The starting design is a 118-residue nanobody (VHH) that sits across a mostly helical patch of its target, a glycosyltransferase family A protein from Clostridium. All structures and outcomes described here are computed predictions, with no experimental check.

Target sequence: MNYIEKALVSFICWNRAGLNARNLNALLKSTDDFELYIIDSNSSDDTWEFIKTLNDKRIKEIKKFDLNRGCAYAINYIMSKRKSNFFSFR

Starting nanobody: EVQLVESGGGLVQAGGSLRLSCAASGSTFEDSLLRWYRQAPGKQRELVASILNERTINYVDSVKGRFTISRDNAENTLYLQMNSLKPEDTAVYYCWDFDPNRGGKKYWGQGTQVTVSS

Residues are numbered sequentially along each chain, without an antibody numbering scheme, and belong to the nanobody unless marked as the target's.

All three binding loops take part. In CDR1, D31 and R35 form salt bridges with target K29 and E49, respectively, while L33 rests on target F50. In CDR2, L52 lies against target N25 and L28, and T56, I57 and N58 run along the target loop carrying N55 and D56. In CDR3, W96, F98 and P100 cover target A21, R22, D46, E49 and F50, and K106 pairs with target D46. Framework residue L47 leans on target T53. Each trial is compared with the baseline, the best design so far.

What does R35->L + R55->Y do? R35 has a salt bridge to target E49 and hydrogen bonds to that residue's backbone and to target T53. R55 hydrogen-bonds to the backbone of target S30, close to the like charge of target R58.

The variant is predicted to bind far worse and is dropped. It has no reliable modelled position on the target, so its contacts cannot explain the loss, and either substitution could be responsible.

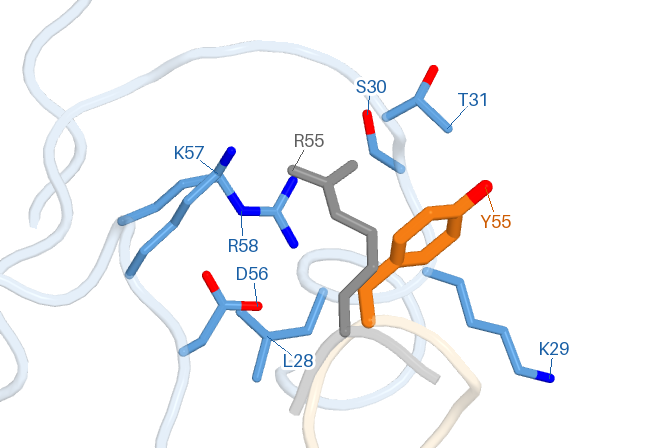
R55->Y is shown near target S30 and R58, with the old side chain gray, the new one orange and target residues blue. In every panel, a dashed line is a polar contact in that particular model; a bond that most other predictions lack is treated as absent in the text.

How does R35->G + N101->T fare? It removes the arginine that reaches target E49 and T53 and replaces an asparagine that only grazes target R22.

Predicted binding is about the same, and the baseline stays. Neither new residue keeps a steady contact, and W96 leaves target E49. However, L33 gains target L54, and G103 forms a backbone hydrogen bond with target G18. These gains may offset the losses, and the R35 salt bridge appears dispensable here.

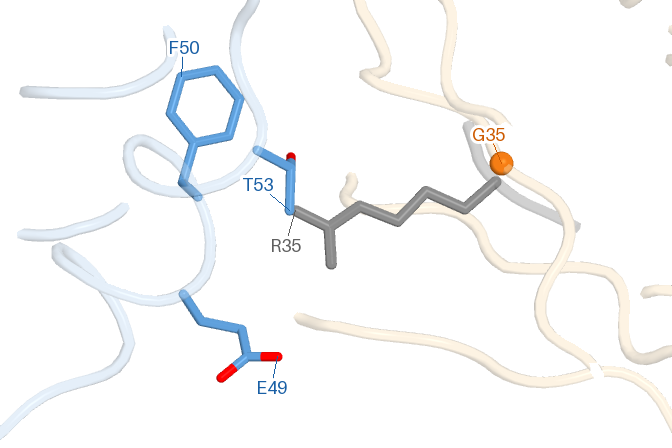
R35->G is shown beside target E49, F50 and T53.

What follows from R55->I + T56->A in CDR2? R55 bonds to the backbone of target S30, while T56 both lies against target D56 and hydrogen-bonds to it.

This pair is predicted to bind worse and is not kept. No dependable bound arrangement emerges. Alanine lacks the hydroxyl that suits an aspartate partner, which is a possible cost, though its effect cannot be separated from the isoleucine's.

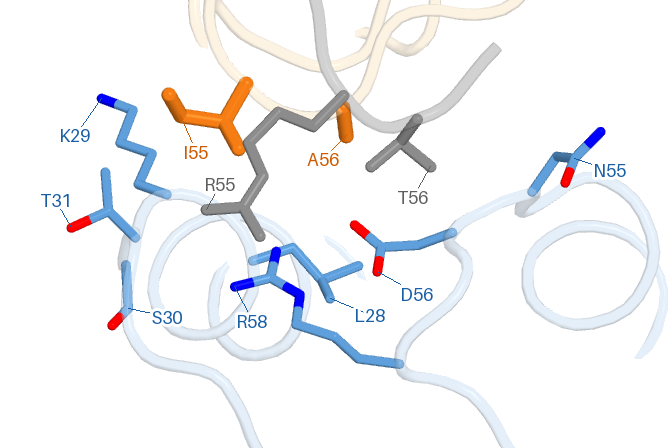
R55->I + T56->A is shown with target S30, N55, D56 and R58.

Does D31->Y + N101->D change the prediction? D31 has a salt bridge with target K29 and a backbone hydrogen bond to target N25, and N101 brushes target R22.

The design is predicted to bind worse, so the baseline stands. Y31 keeps the backbone bond and lies against target R22 and N25, while D101 forms a salt bridge with target R22. The link from position 31 to target K29 disappears, as does the hydrogen bond from T56 to target D56. The new contacts apparently do not make up for what is disturbed.

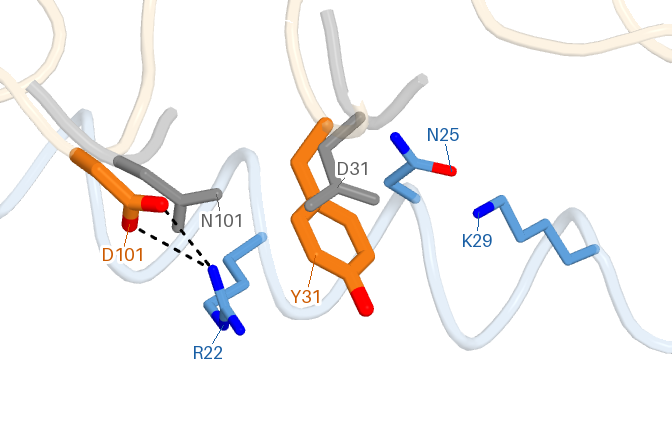
D31->Y + N101->D is shown with target R22, N25 and K29.

What happens with R55->H + I57->F? R55 reaches the backbone of target S30 while sitting near target R58, and I57 holds target N55 through backbone hydrogen bonds.

The result is predicted to bind better, and both substitutions enter the baseline. H55 makes only glancing contact with target T31, N55, D56 and R58, and F57 preserves the backbone bonds. Histidine is mostly uncharged, so relief of repulsion from target R58 may help. That cannot be the whole explanation, since the variants with neutral tyrosine or isoleucine here lose ground, and F57 may also contribute.

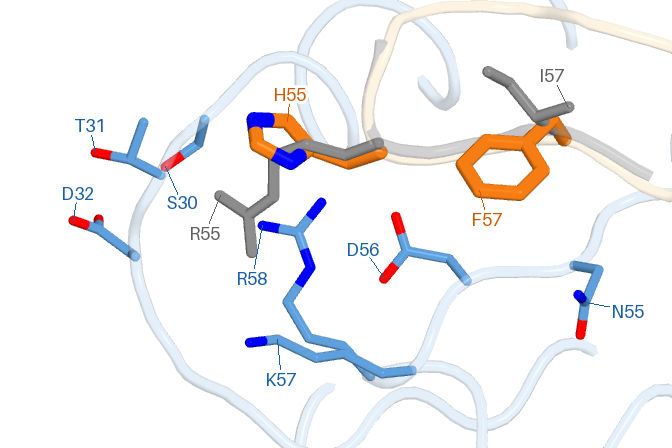
R55->H + I57->F is shown along target S30, N55, D56 and R58.

How does the design respond to T28->N + P100->F? T28 has no steady partner, whereas P100 rests on target A21 and R22 and has a backbone hydrogen bond to the latter.

It is predicted to bind better, and the pair is carried forward. N28 stays out of the interface, while F100 spreads over target A21, R22, N25 and F50. D31 loses its links to target N25 and K29. Position 100 is the likelier source of the gain because it touches the target, although this trial does not isolate it.

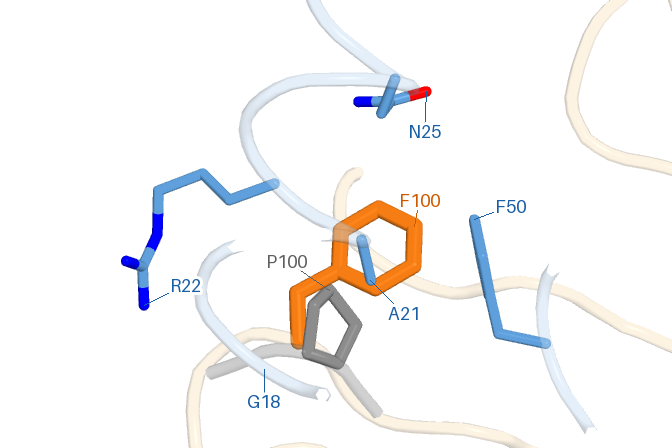
P100->F is shown among target A21, R22, N25 and F50.

What does F100->N do on its own? A small polar amide replaces the ring that covers target A21, R22, N25 and F50.

The variant is predicted to bind about as well, and F100 remains in the baseline. N100 rests only on target A21, and L52 loses a contact with target F50, but D31 regains its salt bridge with target K29. An aromatic ring thus seems optional here, perhaps because the restored charge pair compensates for the lost packing.

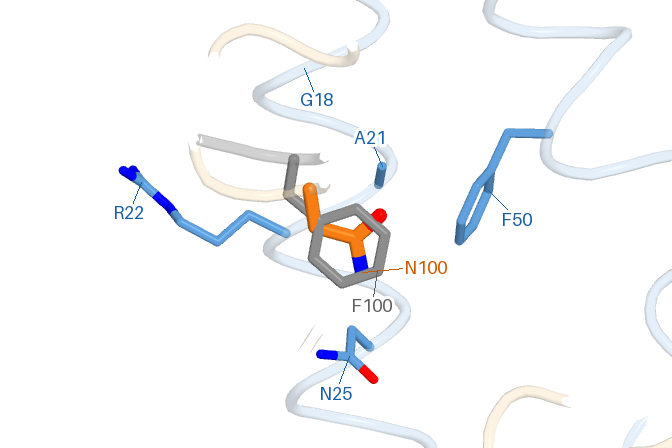
F100->N is shown facing target A21, R22, N25 and F50.

Where does F98->W + N101->D lead? F98 fits against target A21, D46 and F50, and N101 lightly touches target R22.

This design is predicted to bind far worse and is discarded. W98 trades target A21 for A17, D101 pairs with target R22, and R35 loses all its bonds to target E49 and T53. The larger ring may shift how the nanobody sits. Still, both trials containing D101 fall behind, so the aspartate may share the blame.

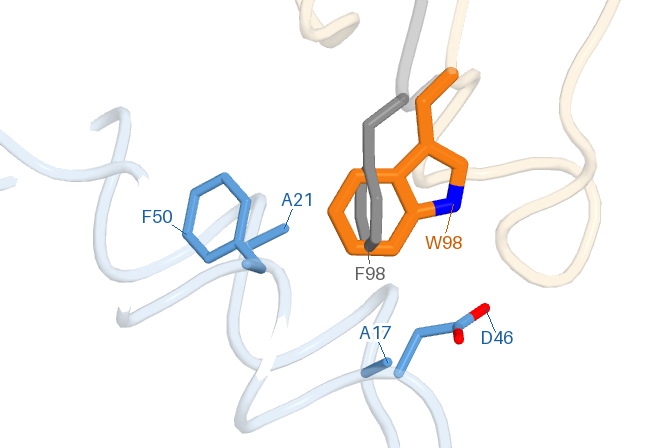
F98->W is shown with target A17, A21, D46 and F50.

What comes of L33->I + F98->M, which keeps both positions hydrophobic? L33 and F98 both press on target F50, and F98 also meets target A21 and D46.

The pair is predicted to bind far worse, leaving the baseline unchanged. The nanobody cannot be placed with confidence, so any reason is tentative. The surface around target F50 may need a particular shape, which isoleucine's branching near the backbone or methionine's flexible chain fails to supply.

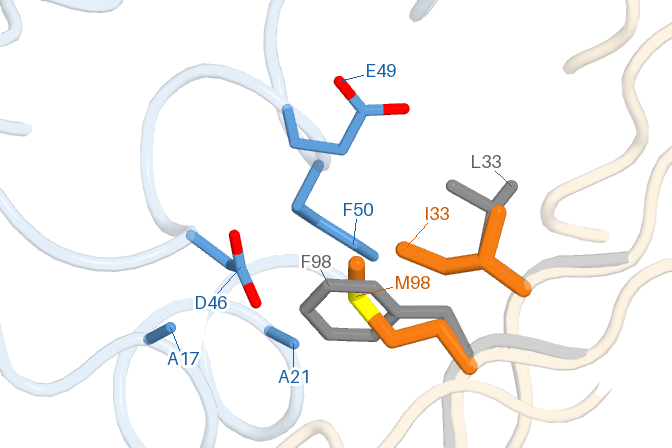
L33->I + F98->M is overlaid on the baseline's pose beside target A21, D46 and F50.

What is the effect of S50->R + L52->V? S50 just reaches target T53, and L52 nestles against target N25, L28 and F50.

Predicted binding is far worse, and neither substitution is kept. There is no trustworthy pose from which to read contacts. Arginine may be too bulky for the serine's space, or valine too short to span the leucine's three partners.

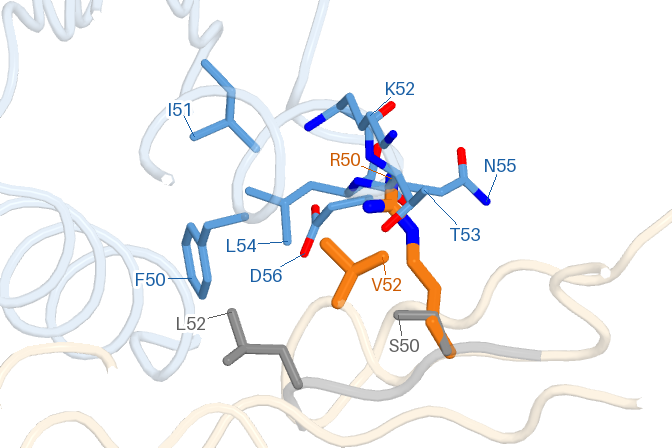
S50->R + L52->V is overlaid on the baseline's pose near target F50, T53 and L54.

How does L33->A + F57->I compare with the baseline? L33 rests on target F50, and F57, here returned to its starting identity, makes backbone bonds with target N55.

It is predicted to bind worse and is set aside. A33 still touches target F50, but I57 keeps only part of the backbone bonding. L47 leaves target T53, and L52 and N53 leave target L28, while new contacts form with target R22, N25 and K29. This suggests a less favorable seating of CDR2, which either substitution might cause.

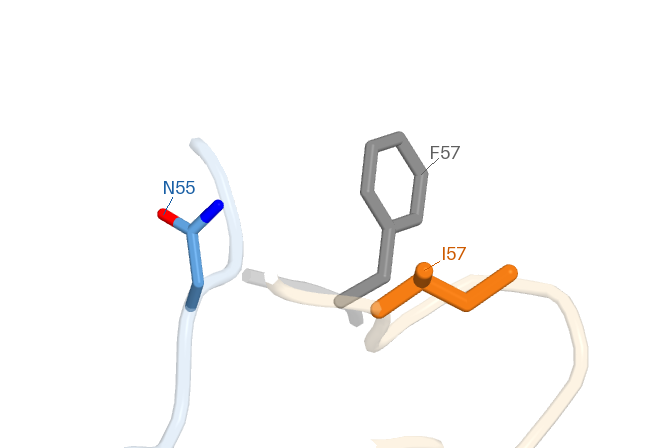
F57->I is shown next to target N55.

What happens under N53->Y + K106->R? In the baseline, N53 hydrogen-bonds to the backbone of target L28, and K106 lies against target D46 in a salt bridge.

The variant is predicted to bind far worse and is not retained. Its placement is too uncertain to give contacts. Tyrosine may not fit where the small amide reaches the backbone, and arginine, though still positive, presents its charge with a different geometry from lysine.

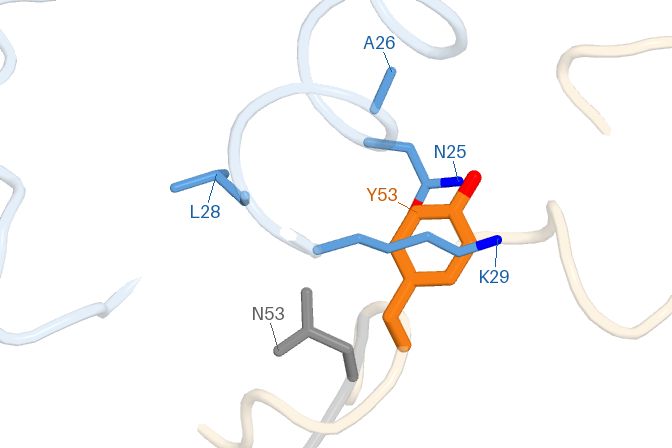
N53->Y is overlaid on the baseline's pose by target N25, L28 and K29.

Does E30->Q + G103->Y make a difference? E30 forms a salt bridge with target K29 in the baseline, and G103 skims target G18.

The design is predicted to bind worse, and the baseline holds. Q30 only brushes target N25 and K29, and Y103, for all its size, still just skims target G18. Losing the charge pair is a plausible cause, as is losing glycine's flexibility in CDR3 with no new packing in return.

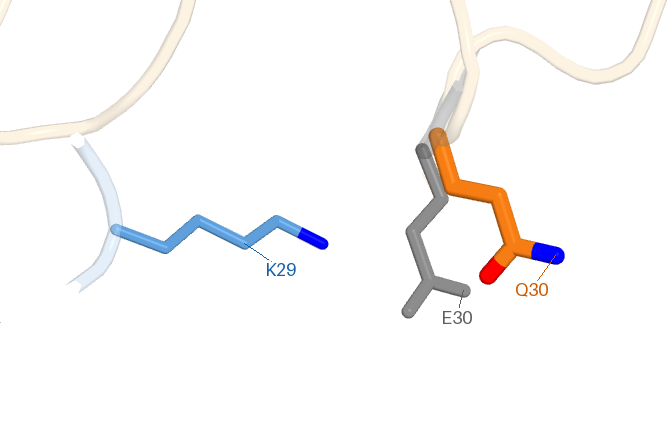
E30->Q is shown beside target K29.

What does T56->V + K106->S bring? Each old residue engages an aspartate, T56 by a hydrogen bond to target D56 and K106 by a salt bridge to target D46.

This combination is predicted to bind far worse and is dropped. Both new residues make only faint contact. L52 and N53 also let go of target L28, and F57 loses its backbone-to-backbone bond with target N55. Valine has no hydroxyl and serine no charge, so leaving the two aspartates without these partners probably matters, though the share of each is unknown.

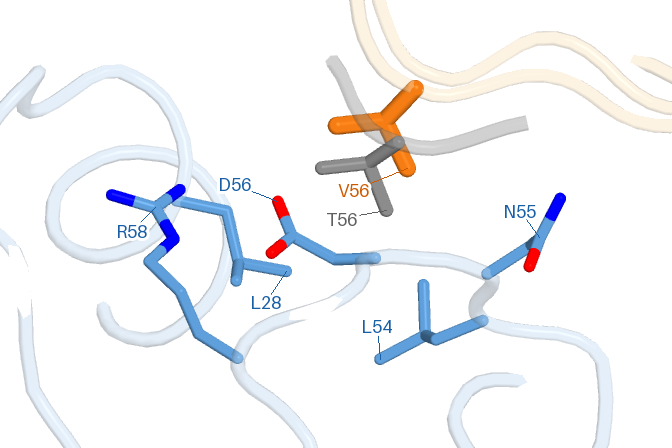
T56->V is shown with target L28, N55 and D56.

How does L33->G + F100->P turn out? Both old side chains touch target F50, and F100 also covers target A21, R22 and N25.

The nanobody is predicted to bind far worse, so both substitutions are left behind. G33 hardly reaches target F50, and the restored proline sits on target G18, A21 and R22. Withdrawing two side chains from target F50 at once is a likely cause, although glycine and proline also alter backbone flexibility.

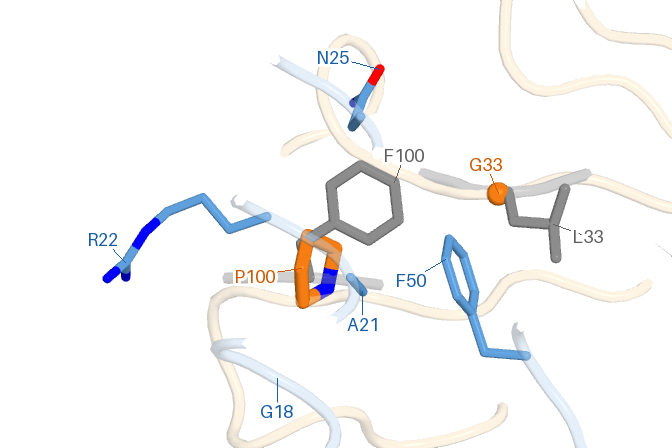
L33->G + F100->P is shown with target G18, A21, R22 and F50.

What does L33->Q do alone? It puts a polar amide in place of the leucine resting on target F50.

The variant is predicted to bind better and becomes the baseline. Q33 still lies against target F50 and adds a hydrogen bond to its backbone. Nearby, S50 gains a hydrogen bond to target T53, and L52 reaches target L54. The gain belongs to this one substitution, probably because glutamine's carbon chain preserves packing while its tip satisfies a backbone polar group.

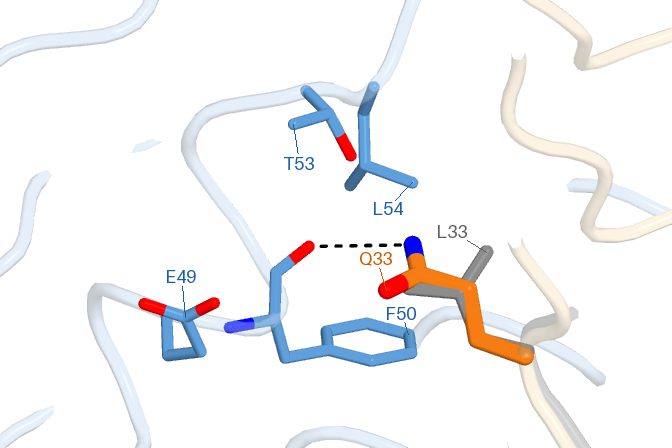
L33->Q is shown among target E49, F50, T53 and L54.

What results from H55->M + G103->T? H55 loosely borders target L28, K29, T31, N55, D56 and R58, and G103 now shares a backbone hydrogen bond with target G18.

The pair is predicted to bind better, and both are kept. M55 settles against target K29, and although T103 has no steady contact, N101 now rests on target R22. L52 gives up target L54, and F98 gives up target A21. Methionine may suit the hydrocarbon stretch of the lysine without repelling nearby positive charges, but threonine could also help by reshaping CDR3.

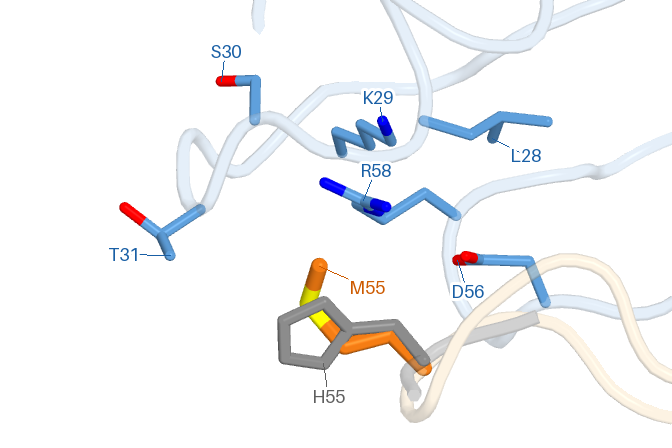
H55->M is shown near target L28, K29 and R58.

The best design overall carries T28->N + L33->Q + R55->M + I57->F + P100->F + G103->T. It is predicted to bind far better than the start, with a confidently modelled interface.

Its sequence is: EVQLVESGGGLVQAGGSLRLSCAASGSNFEDSQLRWYRQAPGKQRELVASILNEMTFNYVDSVKGRFTISRDNAENTLYLQMNSLKPEDTAVYYCWDFDFNRTGKKYWGQGTQVTVSS

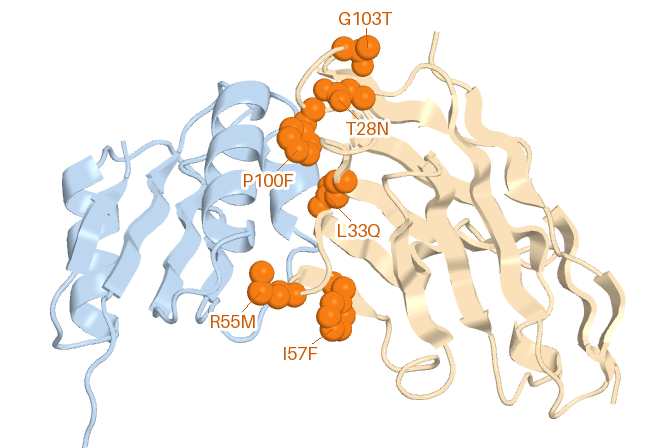
The whole final complex is shown with the target pale blue, the nanobody pale orange and side chains that differ from the start as orange spheres.

The predictions favor a binder that surrounds target F50 with well-fitted side chains, here Q33, L52, F98 and F100. The clearest lesson is at position 33, where glutamine both packs and hydrogen-bonds, while position 100 accepts asparagine about as well as phenylalanine. Around this core, they favor a hydroxyl at 56 for target D56, lysine at 106 for target D46, and backbone pairing between position 57 and target N55. Methionine or histidine at 55 accompanies gains beside target K29 and R58. R35 bonds to target E49 and T53, although one variant does about as well without it.

The changes to avoid, judged from paired substitutions, are shrinking 33 or 52, reshaping F98, adding bulk at 50 or 53, placing aspartate at 101, and stripping the target's aspartates of their polar partners.